# Substitutions in a nanobody against the AbiEi antitoxin C-terminal domain

The target is an AbiEi antitoxin C-terminal domain-containing protein from Nocardia.

Target sequence: MKPGLAQVRDKQFGVFTGWQVLCEYSRAEMREQIDRGVWVRVFRGVYREADSPPTARLRLEAARLFLGVPALVAAYGTAAQLHGFPVRADHVTHVLGAHPARYARLIVHADPIDARALETIQGAVVTGAARTAVDVARTASRAEGLAVIEAAMREGVSHTALVVEWDAQRGRRGRGQADELIDAARAGAVCNPADGSGRPRAACAGGAHRARRSSVSANGSR

Starting nanobody, numbered sequentially: EVQLVESGGGLVQPGGSLRLSCAASGGLLSINPLGWFRQAPGKEREFVAAIQSRTGDTAYADSVKGRFTISADNSKNTAYLQMNSLKPEDTAVYYCAKLDFDDGDDWGQGTLVTVSS

Backbone model:
Amino acid sequence: MKPGLAQVRDKQFGVFTGWQVLCEYSRAEMREQIDRGVWVRVFRGVYREADSPPTARLRLEAARLFLGVPALVAAYGTAAQLHGFPVRADHVTHVLGAHPARYARLIVHADPIDARALETIQGAVVTGAARTAVDVARTASRAEGLAVIEAAMREGVSHTALVVEWDAQRGRRGRGQADELIDAARAGAVCNPADGSGRPRAACAGGAHRARRSSVSANGSR
Amino acid sequence: EVQLVESGGGLVQPGGSLRLSCAASGGLLSINPLGWFRQAPGKEREFVAAIQSRTGDTAYADSVKGRFTISADNSKNTAYLQMNSLKPEDTAVYYCAKLDFDDGDDWGQGTLVTVSS
């Protein structure tokens, strides 16, 4: 790869556009790299090297370049991947935008964007951990949703933060499943403290003082 | 269907200036990014400049950097190529194109630029 394009690729998390290629390569040279499978298309006009894994960060940057926008907010499974939550690695990139759109490997959701509930991960804007967990819990399988809720709690998301986010999503599909999974995750955390009881918190009232290492849901929730 | 119409070519002396226009039916916002190419007699078509009209991002071939400026007016569905400090080696037919890179590039008809002393 020529030095100028390699610098662009590295600044763009492993992707580059066809017009960035044309600054240093002819159309014939570009077509040859694609025909040989050295470069592969992520989206129309956006490419990666075949040996570069299509990570969530790579796919998000590819989506930004494809849509032609200065910034995107990662959401749902893509946000979960960026947070390091245990989700199935699929090839669909999920983002927020003003207008809903569906492409072969990209979904633009018209969900509200609360700037105060955004995080920055690897230079990308991402829905915060609580919102990401609730979004996945509403839309994924029960097993995947529960795993993501539990992972968020292990990283310090309080039960109260999850409930506040769940409450803010009135009327959305899968809200009932998210409620059940939030409750299940709290019950599991409370009943697996140092006392070794596997029962719900009410049933765990056997006199043992729960160690302060329990989830910070009561202390860190806002 | 999108149609691209180039205009503004002509004869100019070395050191002179021209402004090329690319009018796009169906709106420039649906054609992202847009590029200018040129083809001199007996040579392959080469990239000149590109613009992403939504972000304002631009790119230039090294041979034209600092002399040429690409811009877009989305309200008029028109992209422009301002060519300054023209040299005889800039003589070519200039094309605008939708930078799609799949198949079937949609070229305009081209506009001839001649730089001659």

All structures and binding outcomes here are computed predictions, untested by experiment.

## The CDR3 and CDR2 loops

When introduced into this binder, p.Phe101Trp is predicted to impair binding. In CDR3, Phe101 lies against target Gly18, Trp19, Leu22, Arg27 and Met30. Tryptophan keeps most of these neighbours but loses Trp19, suggesting that its larger ring fits less well.

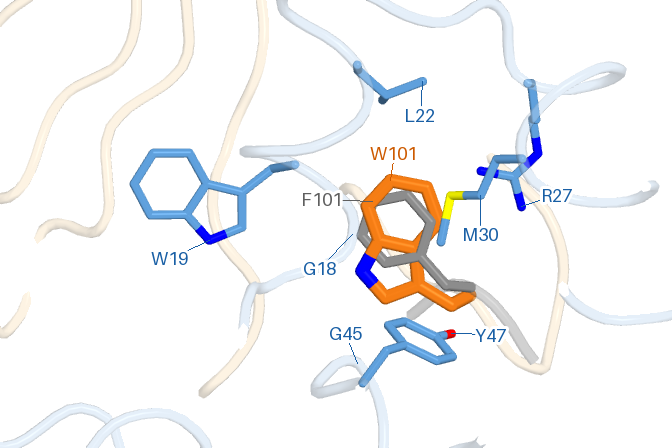
p.Phe101Trp near target Trp19, Leu22 and Met30, with the old side chain gray, the new one orange and target residues blue. These views use one predicted model apiece and draw its polar contacts as dashes; only those that persist from model to model count as bonds in the text.

In brief, the prediction for p.Gln52Asn is much worse. Gln52 in CDR2 rests against target Gly68, and the variant cannot be placed reliably. Asparagine carries the same amide on a shorter arm, so it may fall short.

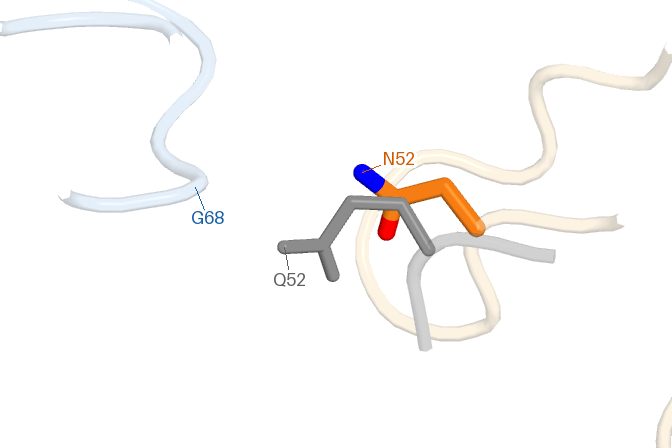
p.Gln52Asn beside target Gly68.

Next comes p.Arg54Lys, and predicted affinity worsens. Arg54 in CDR2 hydrogen-bonds to the backbone of target Leu67, whereas lysine only grazes target Gly68. Keeping the positive charge is evidently not enough.

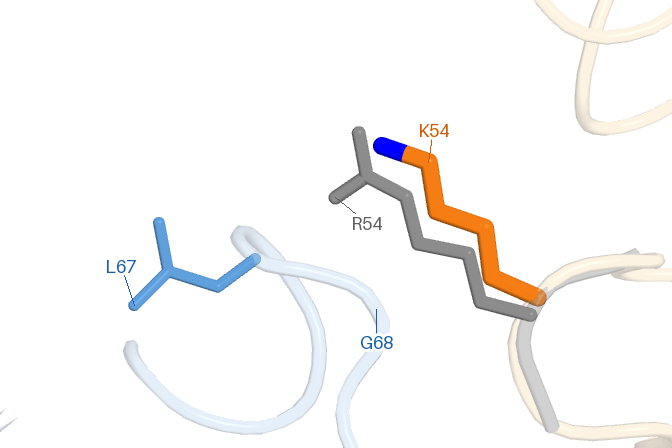
p.Arg54Lys with target Leu67 and Gly68.

## Around the target's Trp19 helix

Predicted binding by the p.Asp57Asn + p.Leu99Ile variant trails far behind that of the parent sequence, still the starting design. Asp57 in CDR2 and Leu99 in CDR3 both contact target Trp19. One substitution removes a charge and the other moves a branch, but no dependable pose emerges, and this variant alone cannot separate their effects.

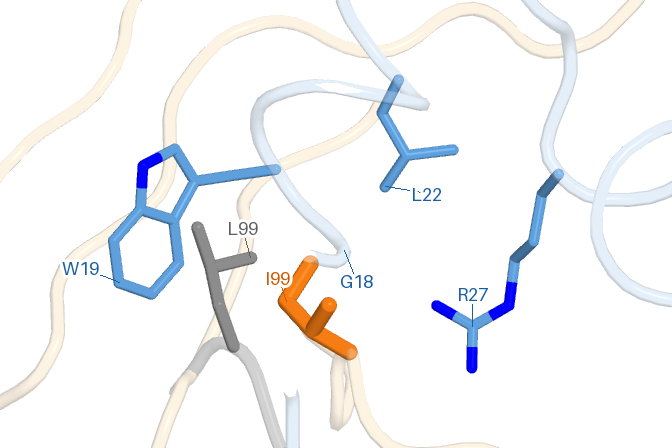
p.Leu99Ile near target Gly18, Trp19, Leu22 and Arg27.

The predicted effect of p.Phe101Tyr is weaker binding. The variant's placement is uncertain, but the added hydroxyl may be hard to accommodate where phenylalanine meets the largely nonpolar target residues Trp19, Leu22 and Met30.

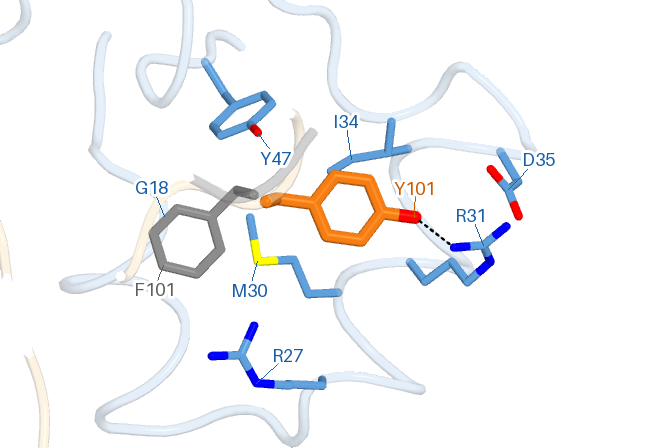
p.Phe101Tyr with target Gly18, Arg27, Met30 and Ile34.

Introduced alone, p.Leu99Ile is predicted to impair binding, again without a trustworthy pose. Isoleucine branches nearer the backbone and may not reproduce leucine's fit against target Trp19. The setback is smaller than with the double substitution, suggesting that p.Asp57Asn adds to the loss there.

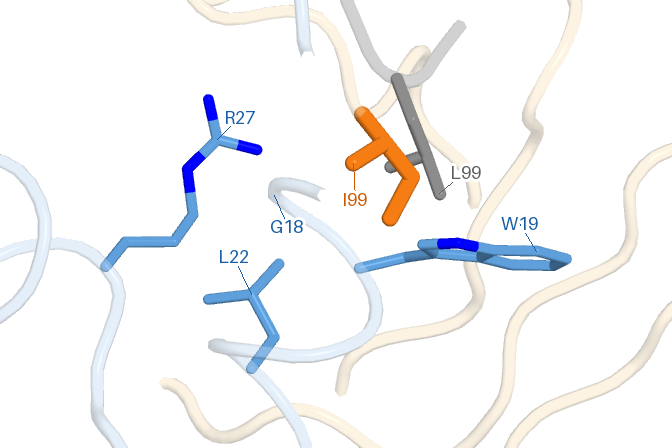
p.Leu99Ile among target Gly18, Trp19, Leu22 and Arg27.

In a word, the prediction for p.Ala50Pro is worse. Ala50, at the start of CDR2, touches target Trp19, and the proline variant has no well-defined binding position. Proline restricts the backbone and lacks an amide hydrogen, which could distort the nanobody here.

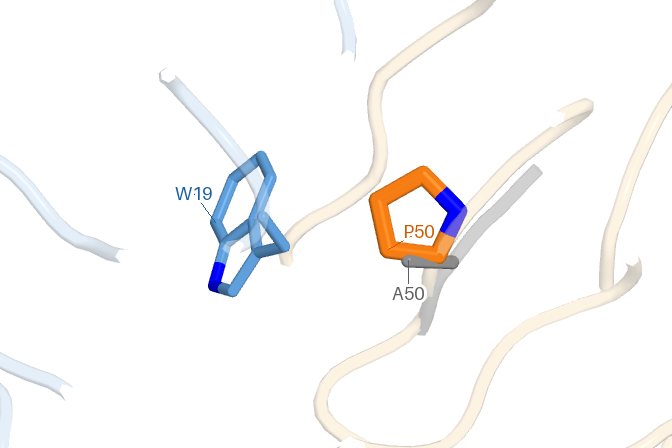
p.Ala50Pro beside target Trp19.

Next comes p.Arg54Val, and predicted affinity is roughly maintained. Valine gives up the hydrogen bond to target Leu67 and just brushes target Gly68. Elsewhere, binder Phe37 and Phe47 lose target Leu22, while binder Phe101 leaves target Gly18 and gains target Arg31, Ile34 and a backbone hydrogen bond with Arg27. These changes may offset one another, so the Leu67 bond appears dispensable in this setting. The parent sequence stays unchanged.

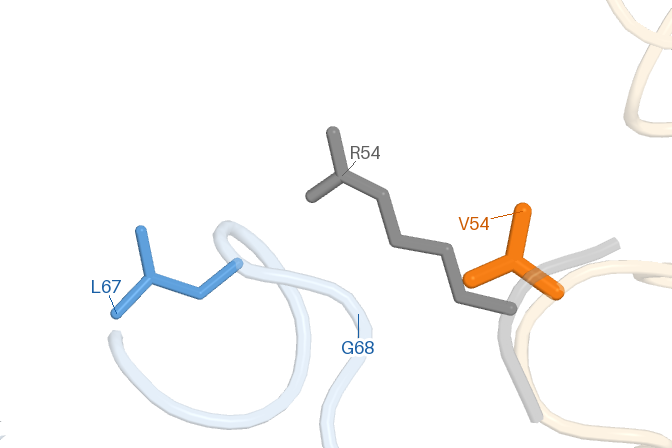
p.Arg54Val with target Leu67 and Gly68.

Predicted binding by the p.Asp100Thr + p.Phe101Leu variant trails that of the parent sequence. Threonine cannot form the salt bridge that Asp100 makes with target Arg44, and leucine replaces the broad ring at 101. Either could matter, and the modelled complex is too uncertain to say which.

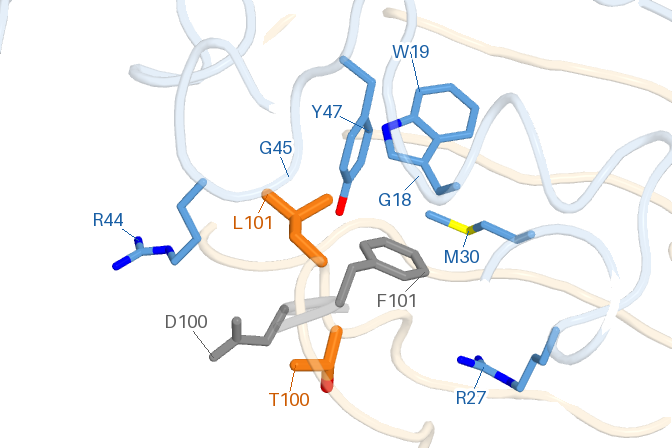
p.Asp100Thr + p.Phe101Leu near target Trp19, Met30 and Arg44.

The expected effect of p.Pro33Leu is much weaker binding. Pro33 in CDR1 sits against target Trp19, and the leucine variant finds no convincing pose. Proline's compact ring may both shape the loop and fit a space too tight for leucine.

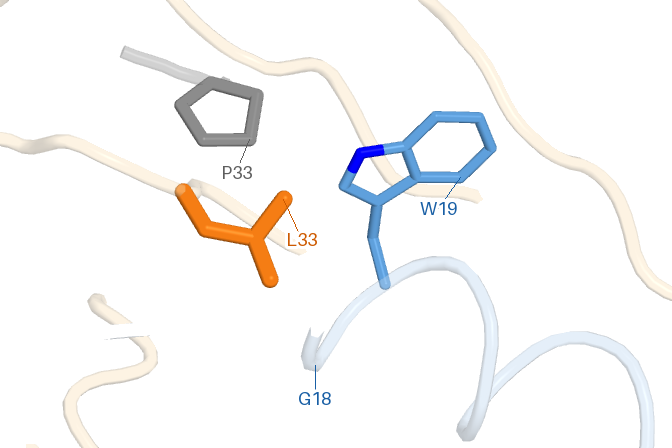
p.Pro33Leu beside target Gly18 and Trp19.

## The CDR2 and CDR3 side chains

When introduced into this binder, p.Asp57Glu is predicted to improve binding. Like aspartate, glutamate contacts target Trp19, but it also forms a salt bridge with target Arg64. Its extra methylene probably brings the carboxylate within reach. This variant becomes the parent sequence.

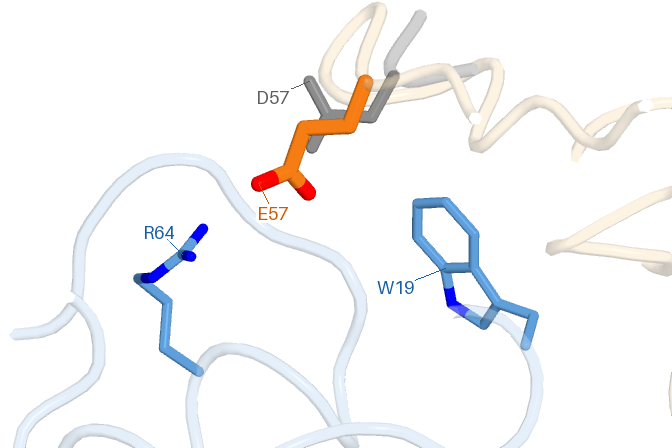
p.Asp57Glu with target Trp19 and Arg64.

In a word, the prediction for p.Gln52Phe + p.Thr55Ser is better. Position 52 exchanges target Gly68 for Thr17 and Trp19, placing one aromatic ring against another. Ser55 keeps threonine's contacts with target Val69 and Pro70 and adds a backbone-to-backbone hydrogen bond with Gly68.

The binder's framework residues Phe37 and Phe47 also reach target Trp19, and its Asp100 regains the salt bridge to target Arg44, missing in the immediate parent. Binder Ala59, Phe101 and Asp102 lose packing against target Trp19, Arg27 and Arg44, respectively. Neither substitution is tested alone, so the credit belongs to the pair, and both are carried forward.

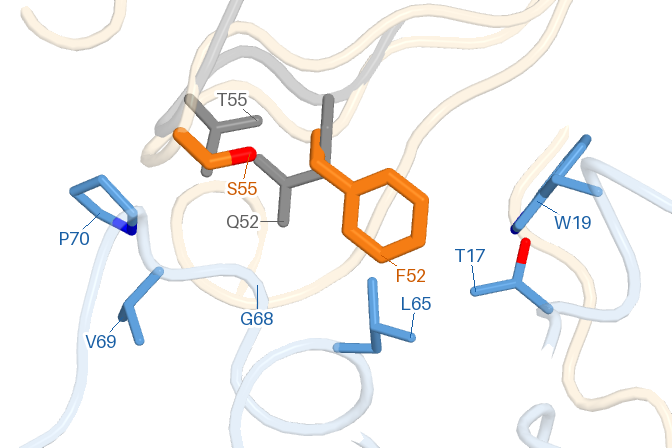
p.Gln52Phe + p.Thr55Ser with target Thr17, Trp19, Gly68, Val69 and Pro70.

Next comes p.Phe101Leu, and predicted affinity worsens sharply. Phe101 now lies against target Gly18, Trp19, Leu22, Met30 and Gly45, whereas the leucine variant cannot be positioned with confidence. Together with the tryptophan and tyrosine results, this suggests that the site needs phenylalanine's particular shape as well as its hydrophobicity.

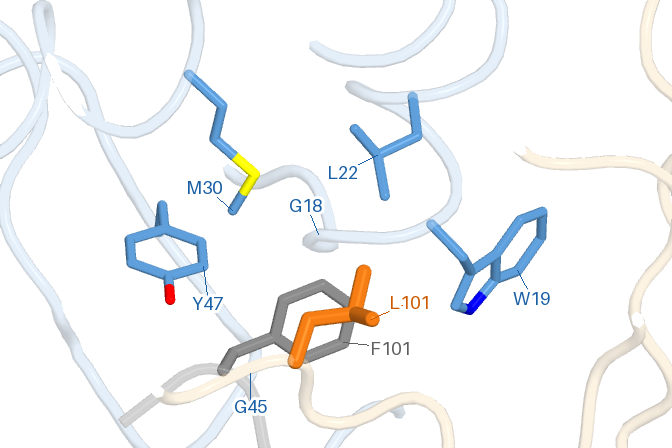
p.Phe101Leu among target Gly18, Trp19, Leu22, Met30 and Gly45.

Predicted binding by the p.Asp102Glu variant surpasses that of the parent sequence. This CDR3 position keeps its packing and salt bridge with target Arg41 and now also lies against target Arg44. Binder Asn32 gains a hydrogen bond to the backbone of target Gly68. The longer acid plausibly suits these long basic side chains, and it joins the parent sequence.

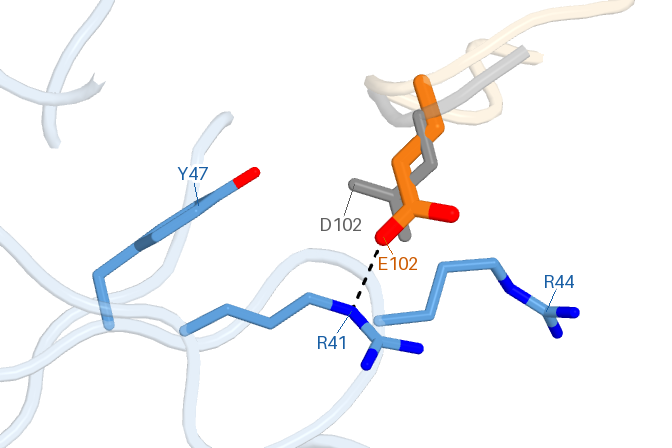
p.Asp102Glu with target Arg41, Arg44 and Tyr47.

## CDR1 and the target's Gly68 loop

The predicted effect of p.Gly35Ser is much weaker binding. Gly35, at the end of CDR1, makes only faint contact with target Trp19, and the variant yields no reliable complex. Even a small side chain may crowd this spot, although the contacts do not establish that.

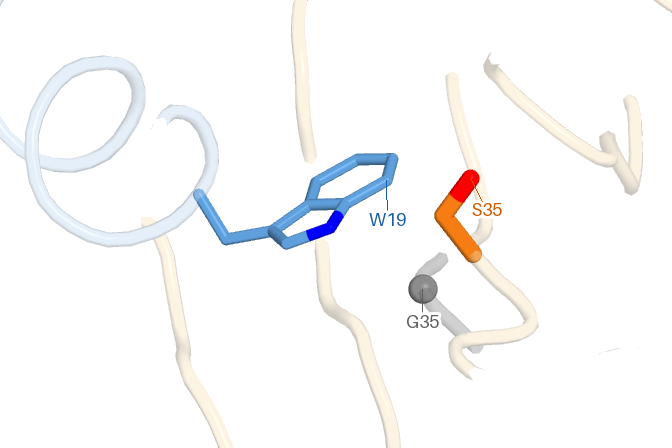
p.Gly35Ser near target Trp19.

When introduced into this binder, p.Leu34Ile + p.Arg54Thr is predicted to impair binding severely. Position 34 in CDR1 only skims target Trp19, before and after. Arg54 now lightly touches target Leu67, Gly68, Val69 and Pro70, and threonine keeps all but Leu67. Such small changes do not explain so large a loss.

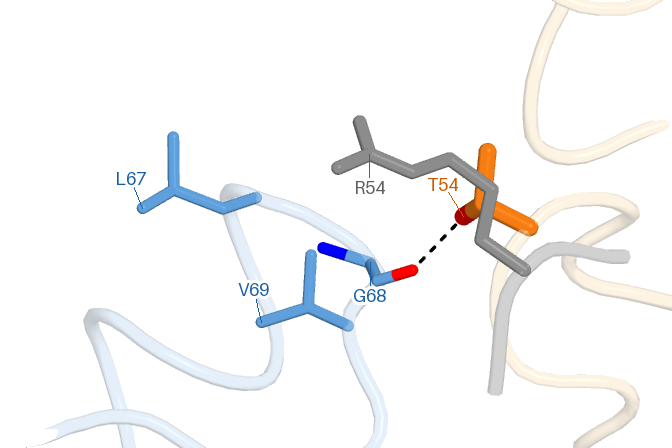
p.Arg54Thr with target Leu67, Gly68 and Val69.

In brief, the prediction for p.Arg54Thr alone is much worse, so the loss does not require p.Leu34Ile. Threonine grazes only target Gly68 and Pro70. Binder Phe52 loses the contact it has in this parent with target Gly68, and binder Leu99 loses target Arg27. Since similarly sized valine is tolerated in the starting design, the cause may be threonine's polarity or the altered surroundings, rather than length alone.

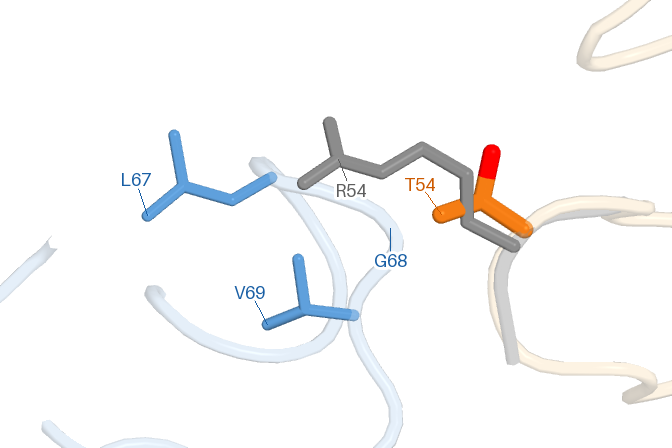
p.Arg54Thr beside target Leu67, Gly68 and Val69.

Next comes p.Ile31Thr, and predicted affinity worsens. Neither side chain at this CDR1 position contacts the target consistently, yet binder Asn32 loses its hydrogen bond to target Gly68, and binder Phe52 loses contact with the same residue. Ile31 may help indirectly, by holding the loops in place.

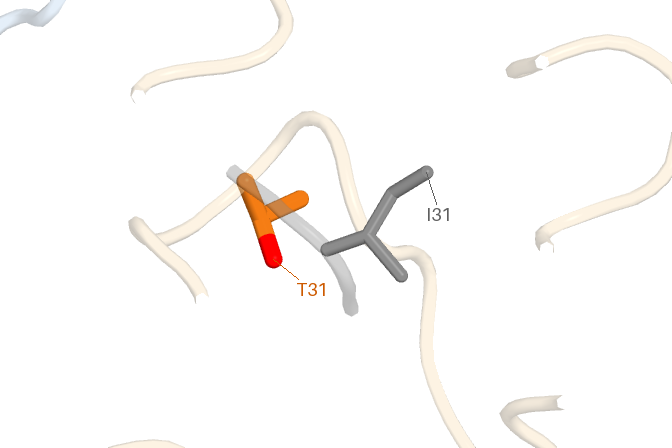
p.Ile31Thr, with the old binder laid onto the new pose and no target residue close enough to be drawn.

## What the predictions favor

The best design carries p.Gln52Phe + p.Thr55Ser + p.Asp57Glu + p.Asp102Glu. It is predicted to bind far better than the starting nanobody, with moderate confidence in its interface.

Final sequence: EVQLVESGGGLVQPGGSLRLSCAASGGLLSINPLGWFRQAPGKEREFVAAIFSRSGETAYADSVKGRFTISADNSKNTAYLQMNSLKPEDTAVYYCAKLDFEDGDDWGQGTLVTVSS

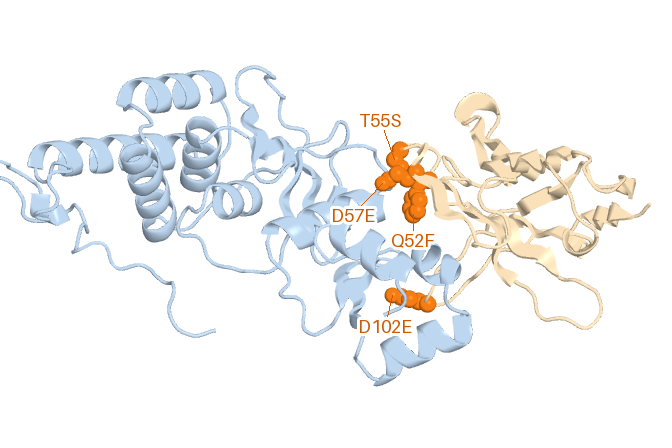
The whole final complex, with the target pale blue, the binder pale orange and side chains that differ from the start as orange spheres.

The predictions favor a close-fitting nonpolar surface around target Trp19 and Leu22, supplied by binder Pro33, Phe37, Phe47, Ala50, Phe52, Leu99 and Phe101. Around it, they favor acids long enough to reach the target's arginines: binder Glu57 pairs with Arg64, Asp100 with Arg44, Glu102 with Arg41 and Asp105 with Arg27. The backbone of target Gly68 offers hydrogen bonds to binder Asn32 and Ser55. Binder Asp62 lies near the like-charged target Glu24, a possible liability that no variant tests.

On the binder, the predictions argue against replacing Phe101 with tryptophan, tyrosine or leucine, adding bulk at Pro33 or Gly35, and placing proline at 50 or isoleucine at 99. They also disfavor asparagine at 52, lysine or threonine at 54, and threonine at 31, even though positions 31 and 54 have little or no direct contact in the final complex.